The target was ribosomal RNA small subunit methyltransferase D from Gammaproteobacteria.

Target sequence: MRIIGGSLRGRKLRFPDCPGLRPTADRVRETLFNWVQADVVGAHCLDAFAGSGALGFEAFSRGADAVTMVEKQPRVAASLRQALTELDDSEVIRIIEQPVEQFLATDPQRYDLVFLDPPFGTDLYTQSLALLATGASLRPGAKIYIECARHADVLTAIPTSWQLLREKTAGQVEYRLFQAP

Starting minibinder sequence: GKKKSVKELEEEKRRLRKKLAAARREYRRYRKILREVRDLYYALLRSGDEKAKKRQEKLHEHTAKDYLKPWIAYREVLAQYRAVRRELRKAKQ

Predicted starting complex, target first:
């Protein structure tokens, strides 16, 4: 896959062939970053289930001030670290090899923009949304991107105080942008 | 093409180092402004003053655009500086 825009436009990213690892489609990524064009610039971003790094590296390319990429699988995290070495800019991007719930329990950073793309069909949506809603991880007005399988029952876990800003379906994926109070 | 001498690479490195320092100061100045503008916009989200909120949202959008140019310029200079450092290390081997 490749970075679509920003300072790294056209840069190719490699990722391991792991069960359940799916990169966000180019079309979905392009739409997302059009939605958050102003918000990503100078932002502290969290890629909570980084996977291939497509979202986190794109945010960096588009001018994020800091990007935290969380990935619990050692092989996938190693691939992210290799990609980061090729970019030669470890001061802006950090790779966290932990389950996201463990990381957020102790992380003092507050985020402006969060990408939430856990593996489909897992309880990780409910857990992650509860942590974001009740913890101190979000700046006021933070925007949260949620990517899920079509017809997934994720909406009941989203706090009623969060405002839906954007929503779209692409194939078997539904994706939405919310704003926290 | 011609290979650059160690002396030529050292001169280019010094020139780029000065350019890098200037570019870093410039983007950091814009970053401070953007952070202040964004912090106020986010604080206004909890207010009932919809006119102030809309004005600050527009300022936030413009300030983000203004920041992006010096950020990109800084990264371009940084890439050039790193390339010269790599060439210099090779030339000294």
């Amino acid at each position: 896959m490749r970075i679509i825009g920003g300072s790294l436009r056209g840069r190719k990213l490699r990722f391991p062939d792991c069960p359940g690892l799916r990169p966000t489609a180019d079309r979905v990524r392009e739409t997302l970053f059009n939605w958050v064009q102003a918000d990503v610039v100078g932002a502290h971003c969290l890629d909570a289930f980084a996977g291939s790094g497509a979202l986190g590296f794109e945010a960096f390319s588009r001018g994020a001030d800091a990007v935290t990429m969380v990935e619990k699988q050692p092989r996938v995290a190693a691939s992210l670290r290799q990609a980061l070495t090729e970019l030669d800019d470890s001061e802006v991007i950090r790779i966290i090899e932990q389950p996201v719930e463990q990381f957020l329990a102790t992380d003092p950073q507050r985020y402006d923009l969060v990408f939430l793309d856990p593996p489909f069909g897992t309880d990780l949506y409910t857990q992650s949304l509860a942590l974001l809603a009740t913890g101190a991880s979000l700046r006021p007005g933070a925007k949260i991107y949620i990517e899920c399988a079509r017809h997934a029952d994720v909406l009941t876990a989203i706090p009623t105080s969060w405002q839906l800003l954007r929503e779209k379906t692409a194939g078997q994926v539904e994706y939405r942008l919310f704003q926290a109070p | 093409g011609k290979k650059k001498s160690v002396k030529e690479l050292e001169e280019e490195k010094r020139r780029l180092r000065k350019k890098l320092a200037a570019a870093r100061r410039e983007y950091r100045r814009y970053r401070k402004i953007l952070r202040e503008v964004r912090d106020l916009y986010y604080a206004l989200l909890r207010s009932g003053d919809e006119k102030a909120k809309k004005r600050q949202e527009k300022l936030h959008e413009h300030t983000a655009k203004d920041y992006l140019k010096p950020w990109i310029a800084y990264r371009e200079v940084l890439a050039q500086y790193r390339a010269v450092r790599r060439e210099l290390r090779k030339a000294k081997q």

All structures and effects on binding described here come from computation, not from measurement.

The first variant carried R75Y+R86M, both in helix 2 of the starting design, which served as the initial template. Binder R75 had rested against target F60 and formed a salt bridge with target D89, while binder R86 had only grazed target D88. The pair gave a predicted loss and was not kept. Y75 still lay against target F60, M86 made no lasting contact, and binder W71 gained a contact with target S7. Removing positive charge beside the acidic D88–D89 loop of the target may explain the loss, although neither edit was tested alone.

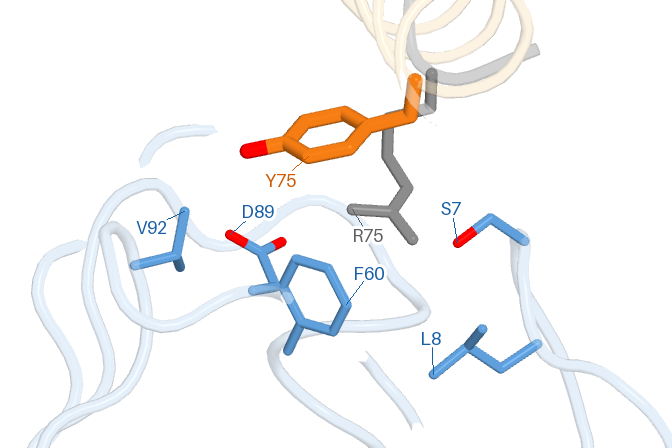
R75Y beside target S7, L8, F60, D89 and V92, with the old side chain in gray, the new one in orange and target residues in blue. Each close-up shows one of several predicted models, with close polar atoms joined by dashes; a bond that most other predictions lack is treated as absent in the text.

R35V+R75P changed an arginine in each helix. Binder R35, in helix 1, had paired with target D65, and binder R75 had engaged target F60 and D89. A large predicted loss followed, and the template stayed as it was. The variant could not be placed reliably on the target, so its contacts were unknown. Proline lacks the backbone NH needed for helical hydrogen bonding and may have distorted helix 2, adding to the cost of removing the charges.

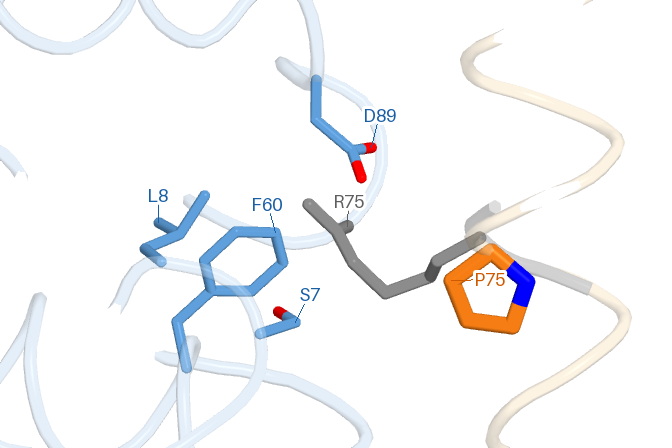
R75P laid onto the template's pose, with target S7, L8, F60 and D89.

D39Q replaced a helix 1 aspartate that had formed a salt bridge with target R139. Predicted binding was essentially unchanged, and the edit was not carried forward. Q39 had no persistent partner on the target. The original ion pair therefore seemed to contribute little, as often happens when the attraction between charges is offset by the cost of taking them out of water.

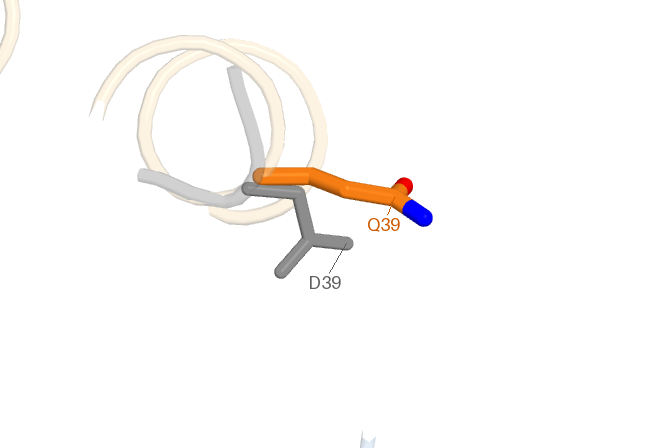
D39Q, with the old binder laid onto the new pose and no target residue near enough to be drawn.

R38E reversed the charge of a helix 1 arginine that had hydrogen-bonded to the backbone of target A38 and V41. The predicted loss was large, and the edit was dropped. No dependable binding arrangement emerged. Arginine can donate hydrogen bonds to backbone carbonyl oxygens, whereas a glutamate side chain cannot and would probably also be repelled by nearby target D39 and D112.

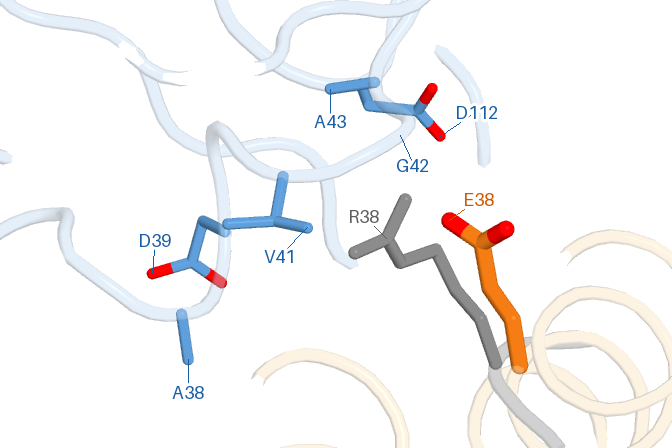
R38E laid onto the template's pose, with target A38, D39, V41, G42, A43 and D112.

In helix 2, Y67R exchanged a tyrosine that had lain against target V41 and G42. This produced a large predicted loss, so Y67 was retained. The binder's position on the target became uncertain. A flat aromatic ring plausibly suits the surface offered by a valine and a glycine, which a flexible, charged side chain would cover less well.

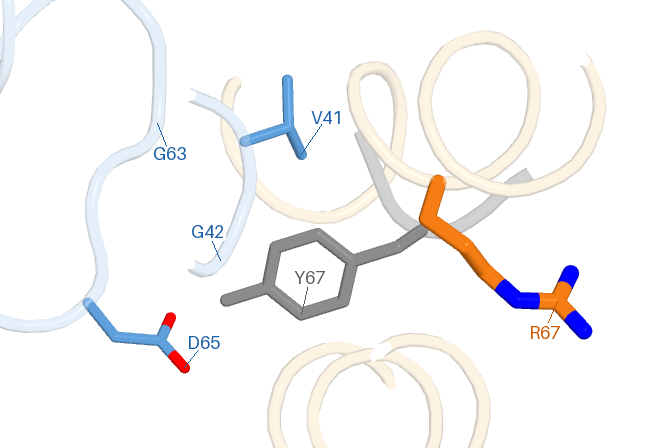
Y67R with target V41, G42, G63 and D65.

R35Q put a neutral amide in place of the binder arginine that had paired with target D65. Neither a gain nor a loss was predicted, and the template was left alone. Q35 merely brushed target G42. The salt bridge appeared dispensable, perhaps because binder R31 also paired with target D65 in the template. This also cast suspicion on the proline in R35V+R75P, though valine itself was never tested separately.

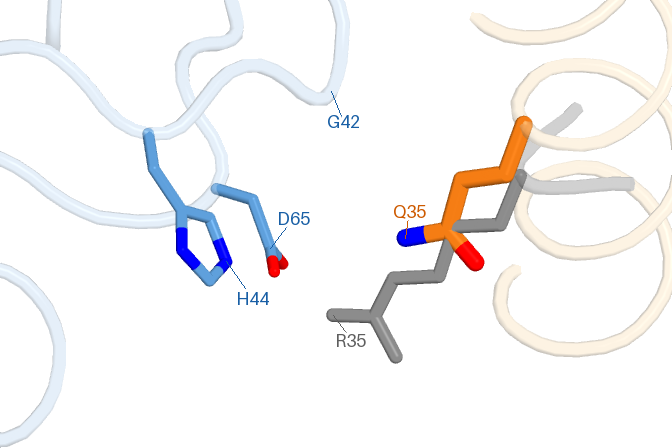
R35Q with target G42, H44 and D65.

R38G removed the binder side chain that had reached the backbone of target A38 and V41. The result was a large predicted loss, and the variant was set aside. It had no well-defined placement on the target. Because glycine adds no negative charge, repulsion alone could not account for both R38G and R38E. Loss of the arginine's hydrogen bonds was the simplest shared explanation, although glycine may also have weakened helix 1.

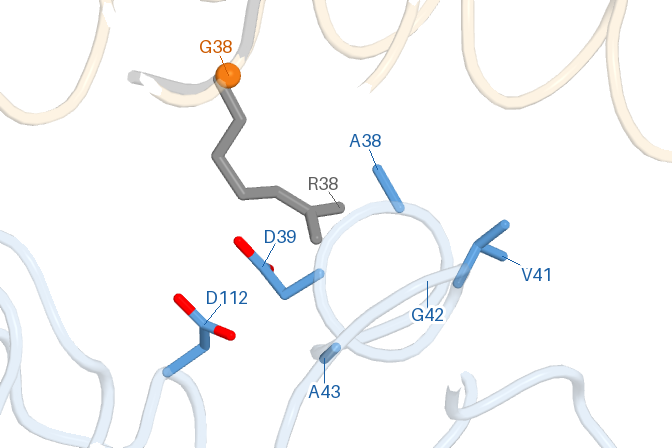
R38G laid onto the template's pose, with target A38, D39, V41, G42, A43 and D112.

R35K substituted another positive residue for the binder arginine that had bridged to target D65. The prediction stayed about level, and R35 remained in the template. K35 made only glancing contact with target G42 and H44 and did not preserve the salt bridge. Together with R35Q, this suggested that the interface depended little on that pairing.

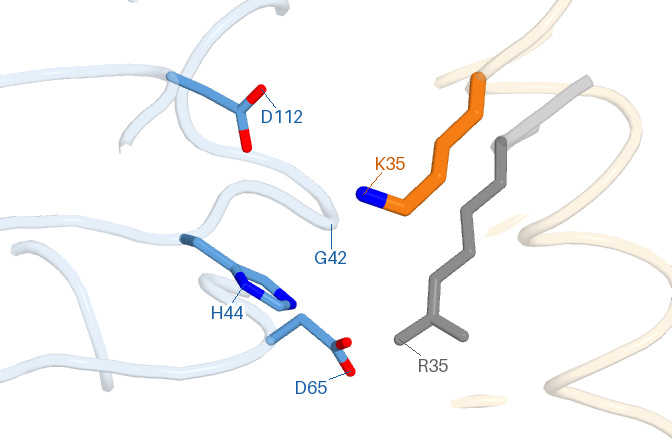
R35K with target G42, H44, D65 and D112.

L34M+H60N altered both helices. Binder L34 had sat against target V41, and binder H60 had lightly touched target A38 and D39. Together the edits brought a large predicted loss, and neither was adopted. M34 contacted target V41 and G42, while N60 held no steady contact. These modest differences did not explain the size of the loss, which could not be assigned to either edit.

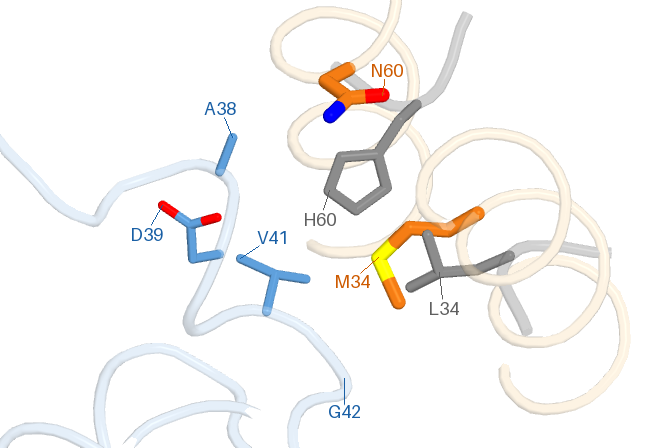
L34M+H60N with target A38, D39, V41 and G42.

R38E+E61D combined charge reversal at the binder arginine bonded to the backbone of target A38 and V41 with shortening of a helix 2 glutamate that had skimmed target A38. The variant showed a large predicted loss and was discarded. No trustworthy model of the complex was obtained. R38E alone had behaved the same way and was probably sufficient here; E61D did not rescue it.

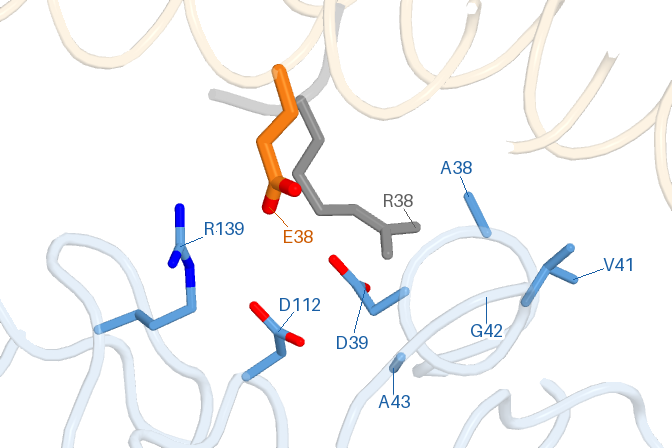
R38E in the R38E+E61D variant, laid onto the template's pose, with target A38, D39, V41, G42, A43, D112 and R139.

D39E+R82H changed widely separated parts of the interface. Binder D39 had paired with target R139, while binder R82, late in helix 2, had leaned on target D88, forming a salt bridge with its side chain and a hydrogen bond to its backbone. The pair yielded a predicted gain and became the new template. E39 kept the salt bridge to target R139. H82 still touched and hydrogen-bonded to target D88, and binder L78 now met target D88 and D89. The shorter histidine may have let helix 2 settle against this loop, or the longer glutamate may have reached its partner more easily; the two effects were not separated.

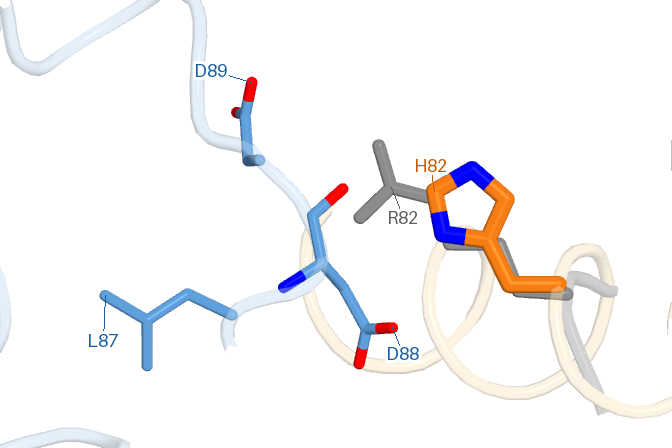
R82H with target L87, D88 and D89.

On this template, E39D+A64L restored aspartate at the binder position paired with target R139 and enlarged a helix 2 alanine that had nestled against target A38. A large predicted loss resulted, leaving the template unchanged. The variant could not be positioned with confidence. Aspartate at position 39 had been compatible with the starting interface, and glutamine there had made little difference, so A64L was the likelier cause. Leucine may have been too bulky where the helix ran close to the target, but it was not tested alone.

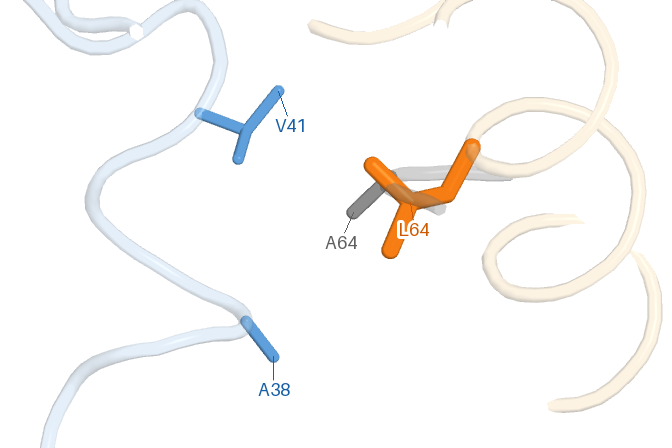
A64L with target A38 and V41.

R38Y+R75L replaced two binder arginines with uncharged residues. In the current template, R38 had hydrogen-bonded to the backbone of target A38, D39 and V41 and lain against target D39, while R75 had contacted target F60 and paired with target D89. The outcome was a large predicted loss, and both arginines were kept. No reliable placement was found from which to read new contacts. Tyrosine probably could not reproduce arginine's hydrogen bonding, and leucine cannot form a salt bridge, though the share of each edit was unknown.

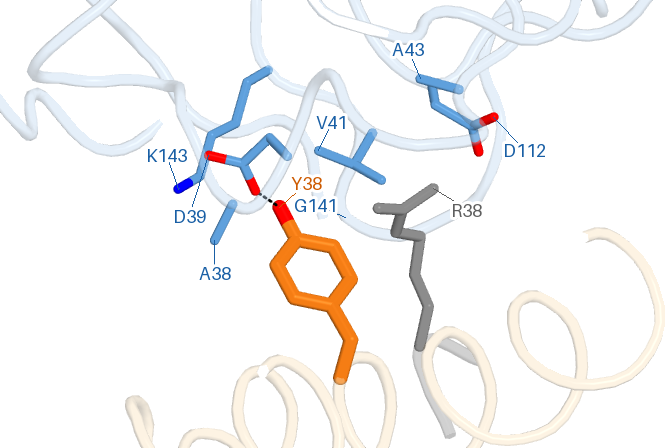
R38Y with target A38, D39, V41, A43, D112, G141 and K143.

H60F exchanged a helix 2 histidine, which in this template rested on target A38, for phenylalanine. A predicted gain made this variant the template. Binder F60 covered both target A38 and D39, and binder R38 gained contact with target A43 and D112 while giving up its hydrogen bond to the backbone of target A38. Binder R35 lost its salt bridge to target D65 and came near the like charge of target R139. The larger, less polar ring probably improved packing enough to outweigh these costs, consistent with the earlier tolerance of edits at position 35.

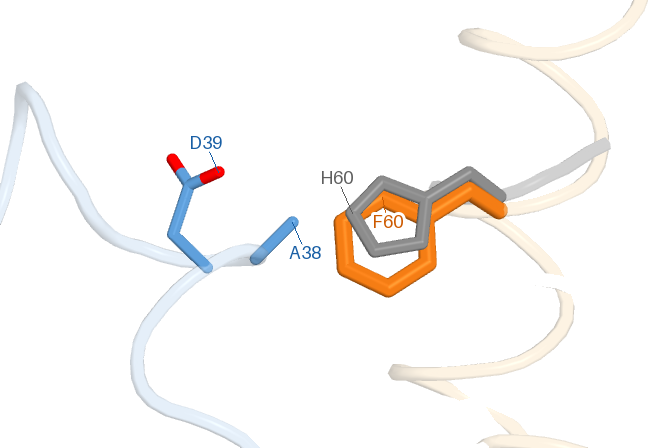
H60F with target A38 and D39.

Q56W+I72Y introduced aromatic side chains at two helix 2 positions that had made no sustained contact with the target. This led to a predicted loss, and the edits were not retained. W56 still found no partner, whereas Y72 reached target G6 and S7, and binder Y42 gained contact with target D112. However, contacts disappeared between binder L45 and target Q179, binder F60 and target D39, and binder E61 and target A38. The added bulk may have shifted the binder, trading established packing for less useful contacts.

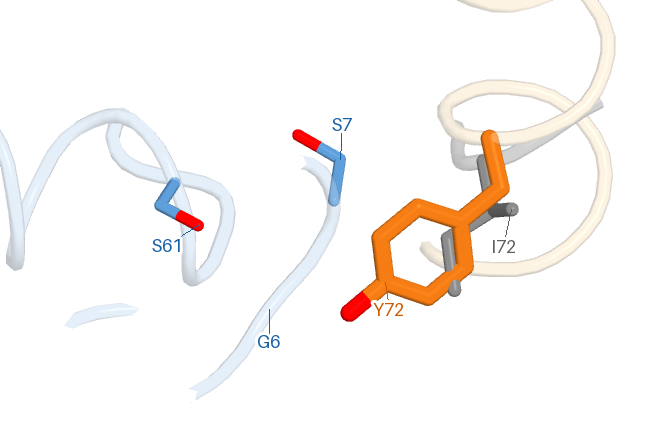
I72Y with target G6, S7 and S61.

The best design overall carried D39E+H60F+R82H. It showed a large predicted gain over the starting design, and its interface was modelled with confidence.

Final sequence: GKKKSVKELEEEKRRLRKKLAAARREYRRYRKILREVRELYYALLRSGDEKAKKRQEKLFEHTAKDYLKPWIAYREVLAQYHAVRRELRKAKQ

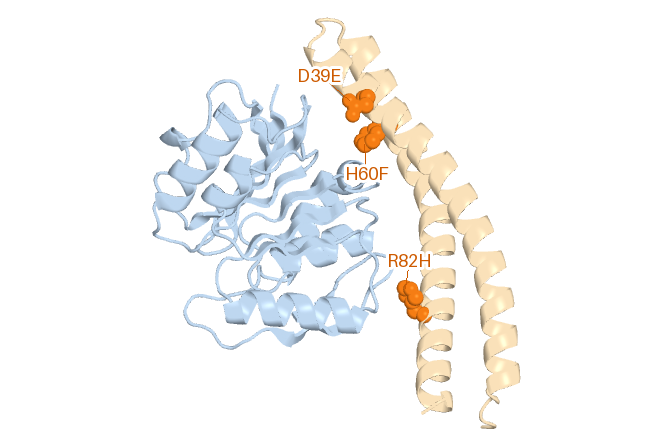
The whole final complex, with the target in pale blue, the binder in pale orange and side chains that differ from the start as orange spheres.

For this target, the predictions favored a binder that fitted closely around target residues A38 to A43. Binder position 38 called for arginine, apparently to donate hydrogen bonds to that stretch of backbone; every variant lacking it showed a large predicted loss. The preferred packing around it came from tyrosine at binder position 67 and phenylalanine at 60. Leucine at 34 and a small alanine at 64 also appeared to suit this surface, although that evidence came only from paired edits.

Farther along helix 2, the predictions favored keeping binder R75 against target F60 and D89. Histidine at binder position 82, facing target D88, was favored in combination with glutamate at 39, facing target R139. Salt bridges were not all important, since those made by binder positions 35 and 39 in the starting design could each be removed with little predicted effect. The predictions argued against replacing binder R38 or putting arginine at 67 and, less directly, against bulk at 64, proline or other uncharged residues at 75, and large aromatics added together at 56 and 72.